Editing a nanobody against a DUF1330 domain-containing protein

The starting design is a nanobody that sits against helices and strands of its target, a DUF1330 domain-containing protein, using CDR2, CDR3 and part of its framework. All structures and binding effects here are inferred by computation, not observed.

Target sequence: MTQTNAIILSFDADKAEEFERLFEKEVLPLWRRFKAEGKFVSASLTPVQDGNQGKRGVRDYILHVEVPSMSEHEAFDTNPDFTRFLPKAQEMQVAEPLVFLGQTLFQV

Starting design: QWQLVESGGGLVQAGGSLRLSCTASGFTISNYNSAWYRQTAGNEREWVAFIFRRGGTDYAKSVKGRFTISRDNAKNTVYLQMNSLKPEDTAVYYCATAEVEGWSNSPHDYWGQGTPVTVSS

The predicted pose of the binder on its target:
Amino acid sequence: MTQTNAIILSFDADKAEEFERLFEKEVLPLWRRFKAEGKFVSASLTPVQDGNQGKRGVRDYILHVEVPSMSEHEAFDTNPDFTRFLPKAQEMQVAEPLVFLGQTLFQV
Amino acid sequence: QWQLVESGGGLVQAGGSLRLSCTASGFTISNYNSAWYRQTAGNEREWVAFIFRRGGTDYAKSVKGRFTISRDNAKNTVYLQMNSLKPEDTAVYYCATAEVEGWSNSPHDYWGQGTPVTVSS
Repeated sequence: MTQTNAIILSFDADKAEEFERLFEKEVLPLWRRFKAEGKFVSASLTPVQDGNQGKRGVRDYILHVEVPSMSEHEAFDTNPDFTRFLPKAQEMQVAEPLVFLGQTLFQV
Repeated sequence: QWQLVESGGGLVQAGGSLRLSCTASGFTISNYNSAWYRQTAGNEREWVAFIFRRGGTDYAKSVKGRFTISRDNAKNTVYLQMNSLKPEDTAVYYCATAEVEGWSNSPHDYWGQGTPVTVSS
């Protein structure tokens, strides 16, 4: 049974492109390594284009990671490349993220 | 004062069983995710088992099928039932609670002192 980590992130819209460049530079290579090593089932970052939530001046993102177990989740969260990235991204956030964790019941 | 107190460790023969307990005081343990970790000398702590706040469980591959994490909300206690113990299970066992905070979900705020487990061959 795999595990889902789903996060709604909220950034200052004026800093959204800076965040995206930072993520691409510092996180995406780590995501690719984890995927290649079988430590991620999937990972994505999606800018929200529509929904029933939203605030002027805020850019929201859906971050979704599927992992084989809690062990792989912890390995990512403690990886030095991620822990170095995280405070930089947090400086651009305008709200605490909404974070959802669960064991995946059905997957195709 | 918020505390986690482990108990139930000791010396046991290979193939035997132990039940570890982790009792919380000063807070309600069922409001948090809980985990067991273990550590051998000279190594980093290794995750062993996890119980979500809402009751789902997960295990490291090395212990799956032998160990069971559970929680008794009335006793404010998390358990680790360890069956079919092997010498490689020898370690200091720690319980920990985790808050979901920011982008990360790592146990970090409350750890017990640890309870040593020795499995003799």

Residues are numbered sequentially along each chain, not by an antibody scheme. Binder W103, in CDR3, lies in a hydrophobic pocket lined by target L9, F11, F19, L63, F82, F85, L86 and A89, and hydrogen bonds to target Q93. Binder W47, F50 and F52 gather around target M70, whose backbone hydrogen bonds to binder D58, while binder Y37 bonds to target E74.

Step 1. What does G56Y, in CDR2, do to the starting design?

Result: Predicted binding is reduced. Binder G56 only grazes target Q103, and with tyrosine there the nanobody cannot be placed reliably. The loop may need glycine's small size or backbone freedom. The starting design remains the running best.

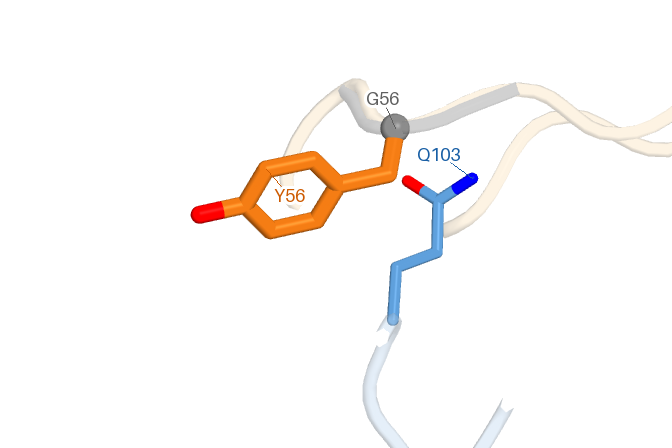
G56Y laid onto the earlier pose near target Q103, with the old side chain gray, the new one orange and target residues blue. These views use one predicted model apiece and draw its polar contacts as dashes; the text goes by what most predictions agree on, which may be fewer bonds.

Step 2. How does the design fare with V100I/E101K in CDR3?

Result: The modelled interface improves, and this becomes the running best. Binder V100 touches target V99, whereas isoleucine, one carbon larger, also reaches L101 on the same strand. Binder position 101 has no stable partner before or after, and binder F52 loses target M70. Better coverage of the hydrophobic strand is a plausible cause, though the edits are not separated.

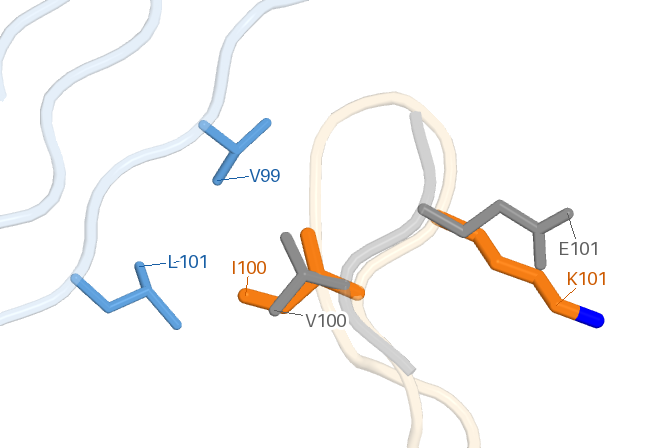
V100I/E101K with target V99 and L101.

Step 3. What follows from W103V/S104H, further along CDR3?

Result: A large predicted loss, and the pair is dropped. Binder W103 fills the hydrophobic pocket and S104 rests against target D77, but the variant has no dependable pose. Valine can neither fill the space of an indole ring nor bond to target Q93, which probably matters, although the histidine may contribute.

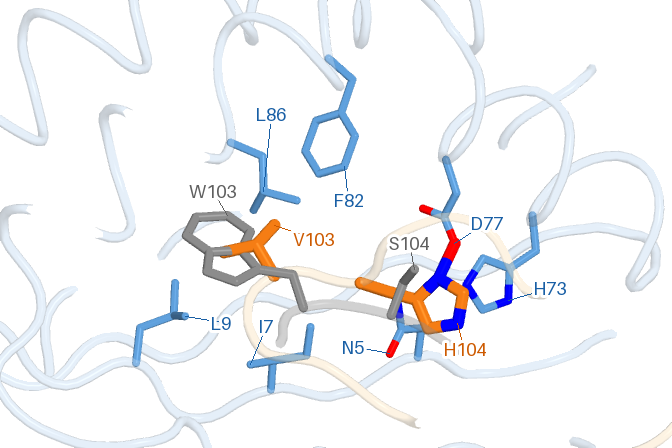
W103V/S104H with target I7, L9, H73, D77, F82 and L86.

Step 4. What happens when F52Y/D58Y puts two tyrosines into CDR2?

Result: The pair is predicted to destabilize the complex greatly and is not kept. Beforehand, binder F52 lies against target Q3, L101 and Q103, and binder D58 brushes target S69 and M70. Afterwards the binding geometry is uncertain. The added bulk may crowd this region, but neither edit can be singled out.

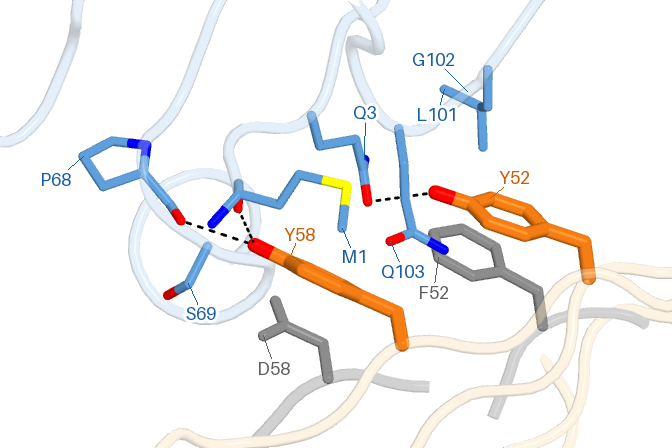
F52Y/D58Y with target Q3, S69, L101 and Q103.

Step 5. What is the effect of K101E/N105Q in CDR3?

Result: Predicted binding is essentially unchanged, so the running best stands. Glutamine at binder position 105 touches target L101 as asparagine does, and binder position 101 still lacks a partner. Tolerance of this charge reversal hints that isoleucine was the useful edit in step 2.

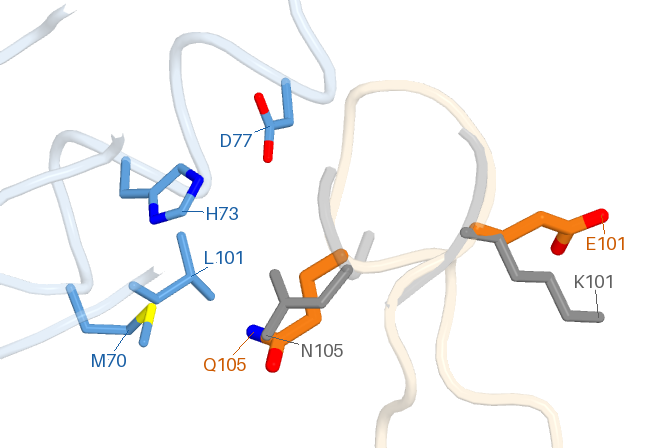
K101E/N105Q with target M70, H73, D77 and L101.

Step 6. How does G102Y, beside the binder's W103, turn out?

Result: The modelled interaction gets weaker, and glycine stays. Binder G102 skims target Q90, E96, P97 and V99, while the tyrosine variant settles into no clear position. A ring here may obstruct the loop's approach to the pocket.

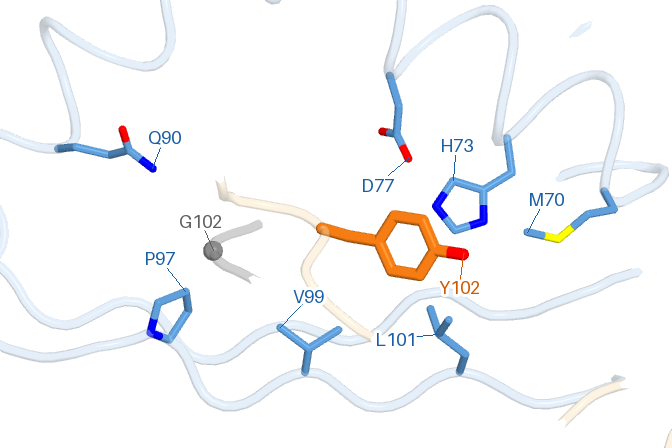
G102Y laid onto the earlier pose, with target Q90, P97, V99 and L101.

Step 7. What does I100W do at the same end of CDR3?

Result: The modelled interface deteriorates, and isoleucine is retained. Binder I100 covers target V99 and L101, but no trustworthy arrangement emerges with tryptophan. Since valine and isoleucine both fit, this patch seems to suit a compact, branched side chain.

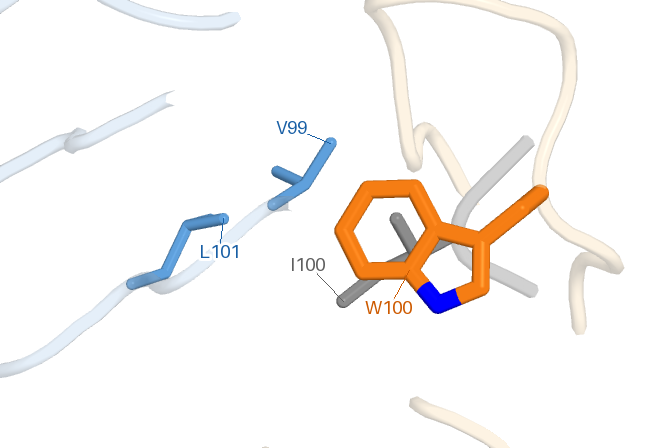
I100W with target V99 and L101.

Step 8. What comes of S104G/S106Y in CDR3?

Result: A predicted gain, and both edits are carried forward. Binder S104 leans on target D77, whereas G104 makes a backbone hydrogen bond to target H73. Binder S106 has no lasting contact, but Y106 meets target M70, H73 and L101. Binder N105 also gains a hydrogen bond to target D77. Glycine may let the loop settle while the ring covers more surface, though their shares are unknown.

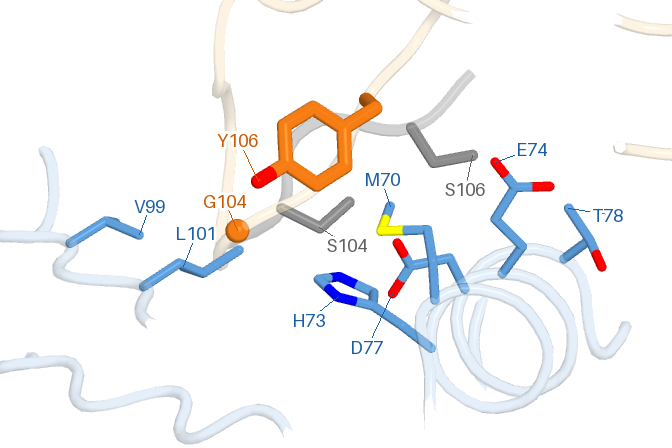
S104G/S106Y with target M70, H73, D77 and L101.

Step 9. How does N33Y/T57N, spanning CDR1 and CDR2, compare?

Result: The modelled interaction is about as strong, and neither edit is adopted. Binder position 33, previously without a regular partner, now touches target M70, and position 57 keeps its backbone bond to target Q103. Binder F52 shifts from target Q103 to target G102, and binder D58 loses target S69 and its bond to the M70 backbone. Gains and losses may cancel.

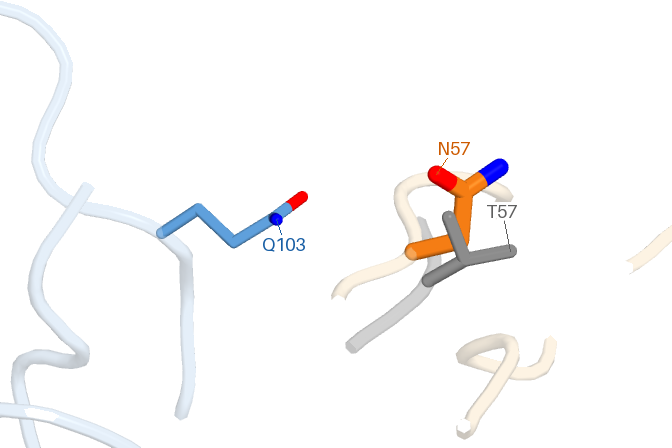
T57N with target Q103.

Step 10. What does N105P do in the middle of CDR3?

Result: Predicted binding is reduced, so asparagine stays. Binder N105 hydrogen bonds to target D77, while proline instead touches target H73 and L101. Binder G104 loses its bond to target H73, Y106 loses target L101, and D58 loses target S69. Unlike asparagine or glutamine, proline cannot donate a hydrogen bond and restricts the backbone, and either could explain the loss.

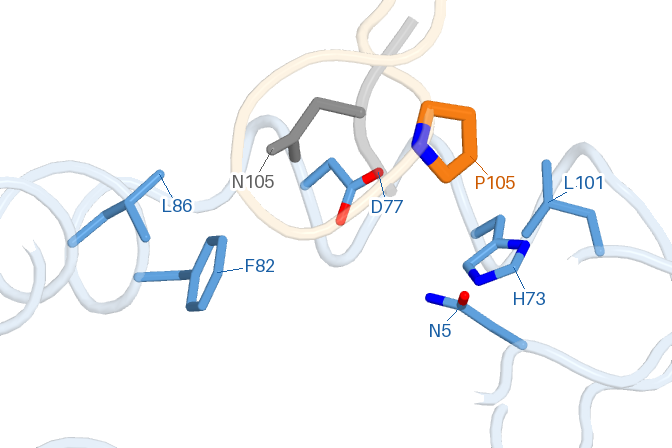
N105P with target H73, D77 and L101.

Step 11. What is the effect of F52S in CDR2?

Result: The edit is predicted to stabilize the complex and joins the running best. Binder F52 touches target Q103, whereas serine has no persistent contact. Binder W47 gains target S69, and D58 gains target Q3 and M70, although hydrogen bonds from binder T57, G104 and N105 are lost. Removing the ring may let its neighbours sit closer, but the contacts do not fully explain the gain.

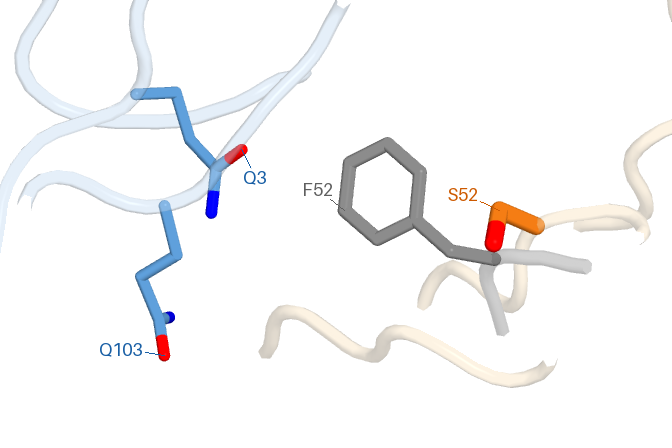
F52S with target Q3 and Q103.

Step 12. How does N33Y/T57N fare now that the binder carries S52?

Result: The modelled interface deteriorates sharply, and the pair is set aside. Binder position 33 goes from grazing target L101 to resting on M70, and position 57 from light contact with target Q3 and Q103 to a backbone bond with Q103. CDR3 gains contacts with target M70, H73 and D77, but binder W47 and D58 lose target S69, and D58 loses Q3. The pair may undo the seating that S52 allows, which would explain the contrast with step 9.

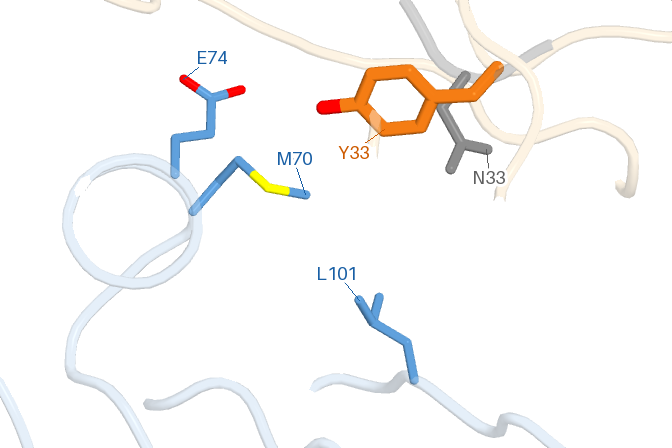
N33Y with target M70, E74 and L101.

Step 13. What does T57N do alone?

Result: Predicted binding is about the same, and threonine is kept. Either side chain only brushes target Q3 and Q103, which points to N33Y as the source of the loss in step 12.

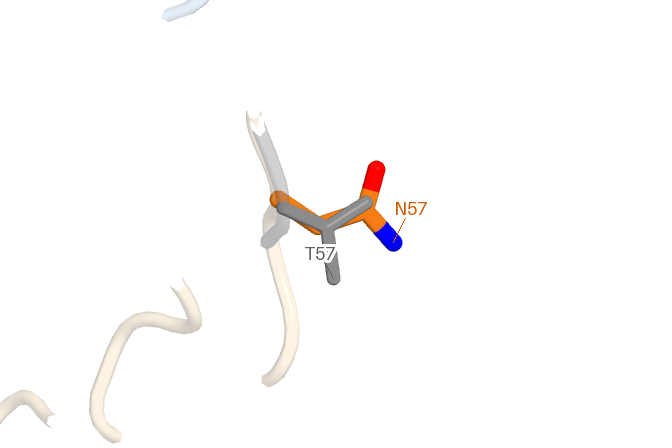
T57N, with no target residue near enough to draw.

Step 14. What happens with T57N/N105P?

Result: The modelled interaction gets much weaker, and the running best holds. Binder T57 is peripheral, while N105 touches target L101 and bonds through its backbone to target D77. The variant cannot be positioned with confidence. As T57N alone is neutral, proline is the likelier cause.

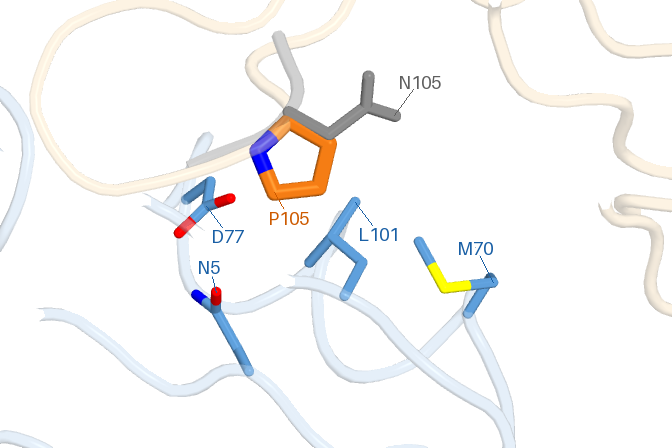
N105P with target N5, M70, D77 and L101.

Step 15. What does N33Y do alone?

Result: A large predicted loss, so asparagine remains. Binder N33 grazes target L101, whereas tyrosine lies against target M70. Binder D58 loses its contacts with target S69 and M70, including the backbone hydrogen bond. The ring appears to displace D58, a disturbance tolerated alongside F52 but costly alongside S52.

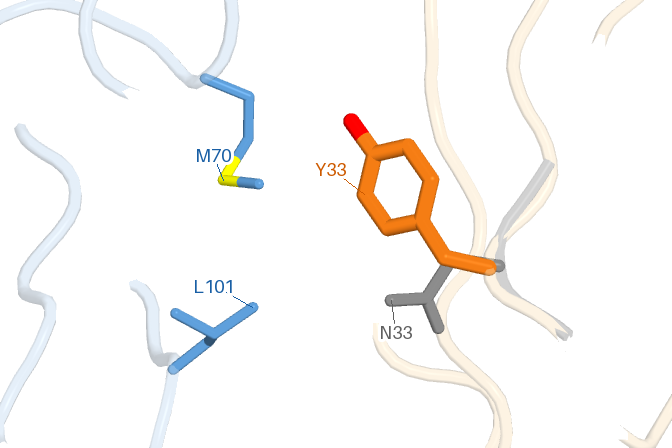
N33Y with target M70 and L101.

Step 16. How does N105P/H108Y in CDR3 turn out?

Result: Predicted binding is greatly reduced, and the pair is not kept. Proline retains target L101 but loses the backbone bond to target D77, and binder position 108 has no stable partner either way. Binder Y106 gains target M70, H73 and E74, yet W47 and D58 lose target S69 and W103 loses target F11. This fits the other proline variants, though H108Y may contribute.

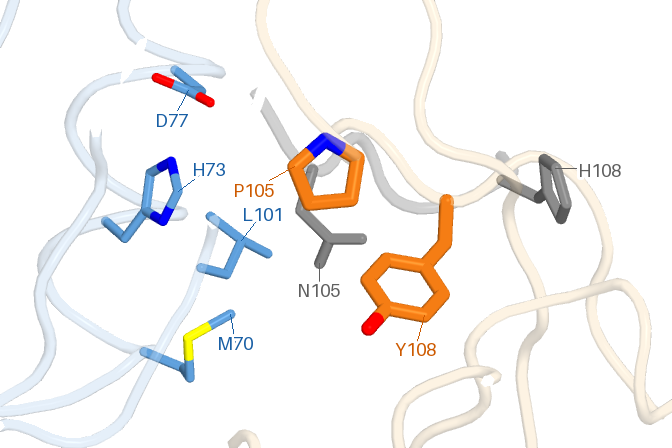
N105P/H108Y with target M70, H73, D77 and L101.

The best design overall comes from step 11 and carries F52S/V100I/E101K/S104G/S106Y. Its predicted binding is much improved over the start, with moderate confidence in the modelled interface.

Final design: QWQLVESGGGLVQAGGSLRLSCTASGFTISNYNSAWYRQTAGNEREWVAFISRRGGTDYAKSVKGRFTISRDNAKNTVYLQMNSLKPEDTAVYYCATAEIKGWGNYPHDYWGQGTPVTVSS

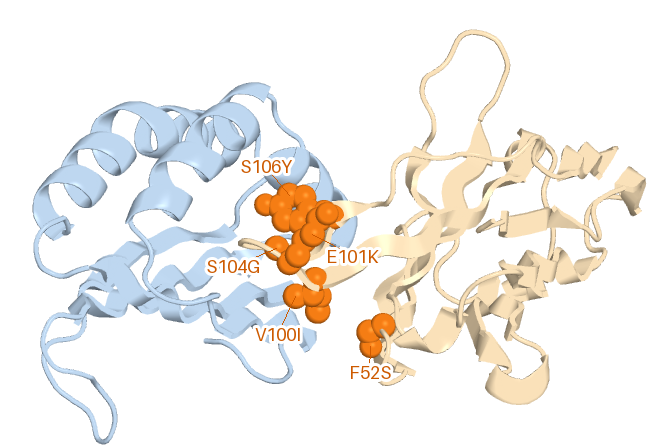
The final complex, with the target pale blue, the binder pale orange and side chains that differ from the start as orange spheres.

The predictions favor a binder with tryptophan at 103 for the target's hydrophobic pocket and a compact aliphatic residue at 100 for target V99 and L101. Around these they favor glycine at 102, the pairing of G104 with Y106, and a residue at 105 that can donate a hydrogen bond to target D77. Binder W47, F50 and D58 carry the patch around target M70, with serine preferred to phenylalanine at 52, while Y37 and P107 meet target E74.

Binder positions 57 and 101 appear tolerant of the residues tried. The predictions disfavor proline at 105, large aromatics at 56, 100 and 102, tyrosine at 33 alongside S52, and the pairs W103V/S104H and F52Y/D58Y.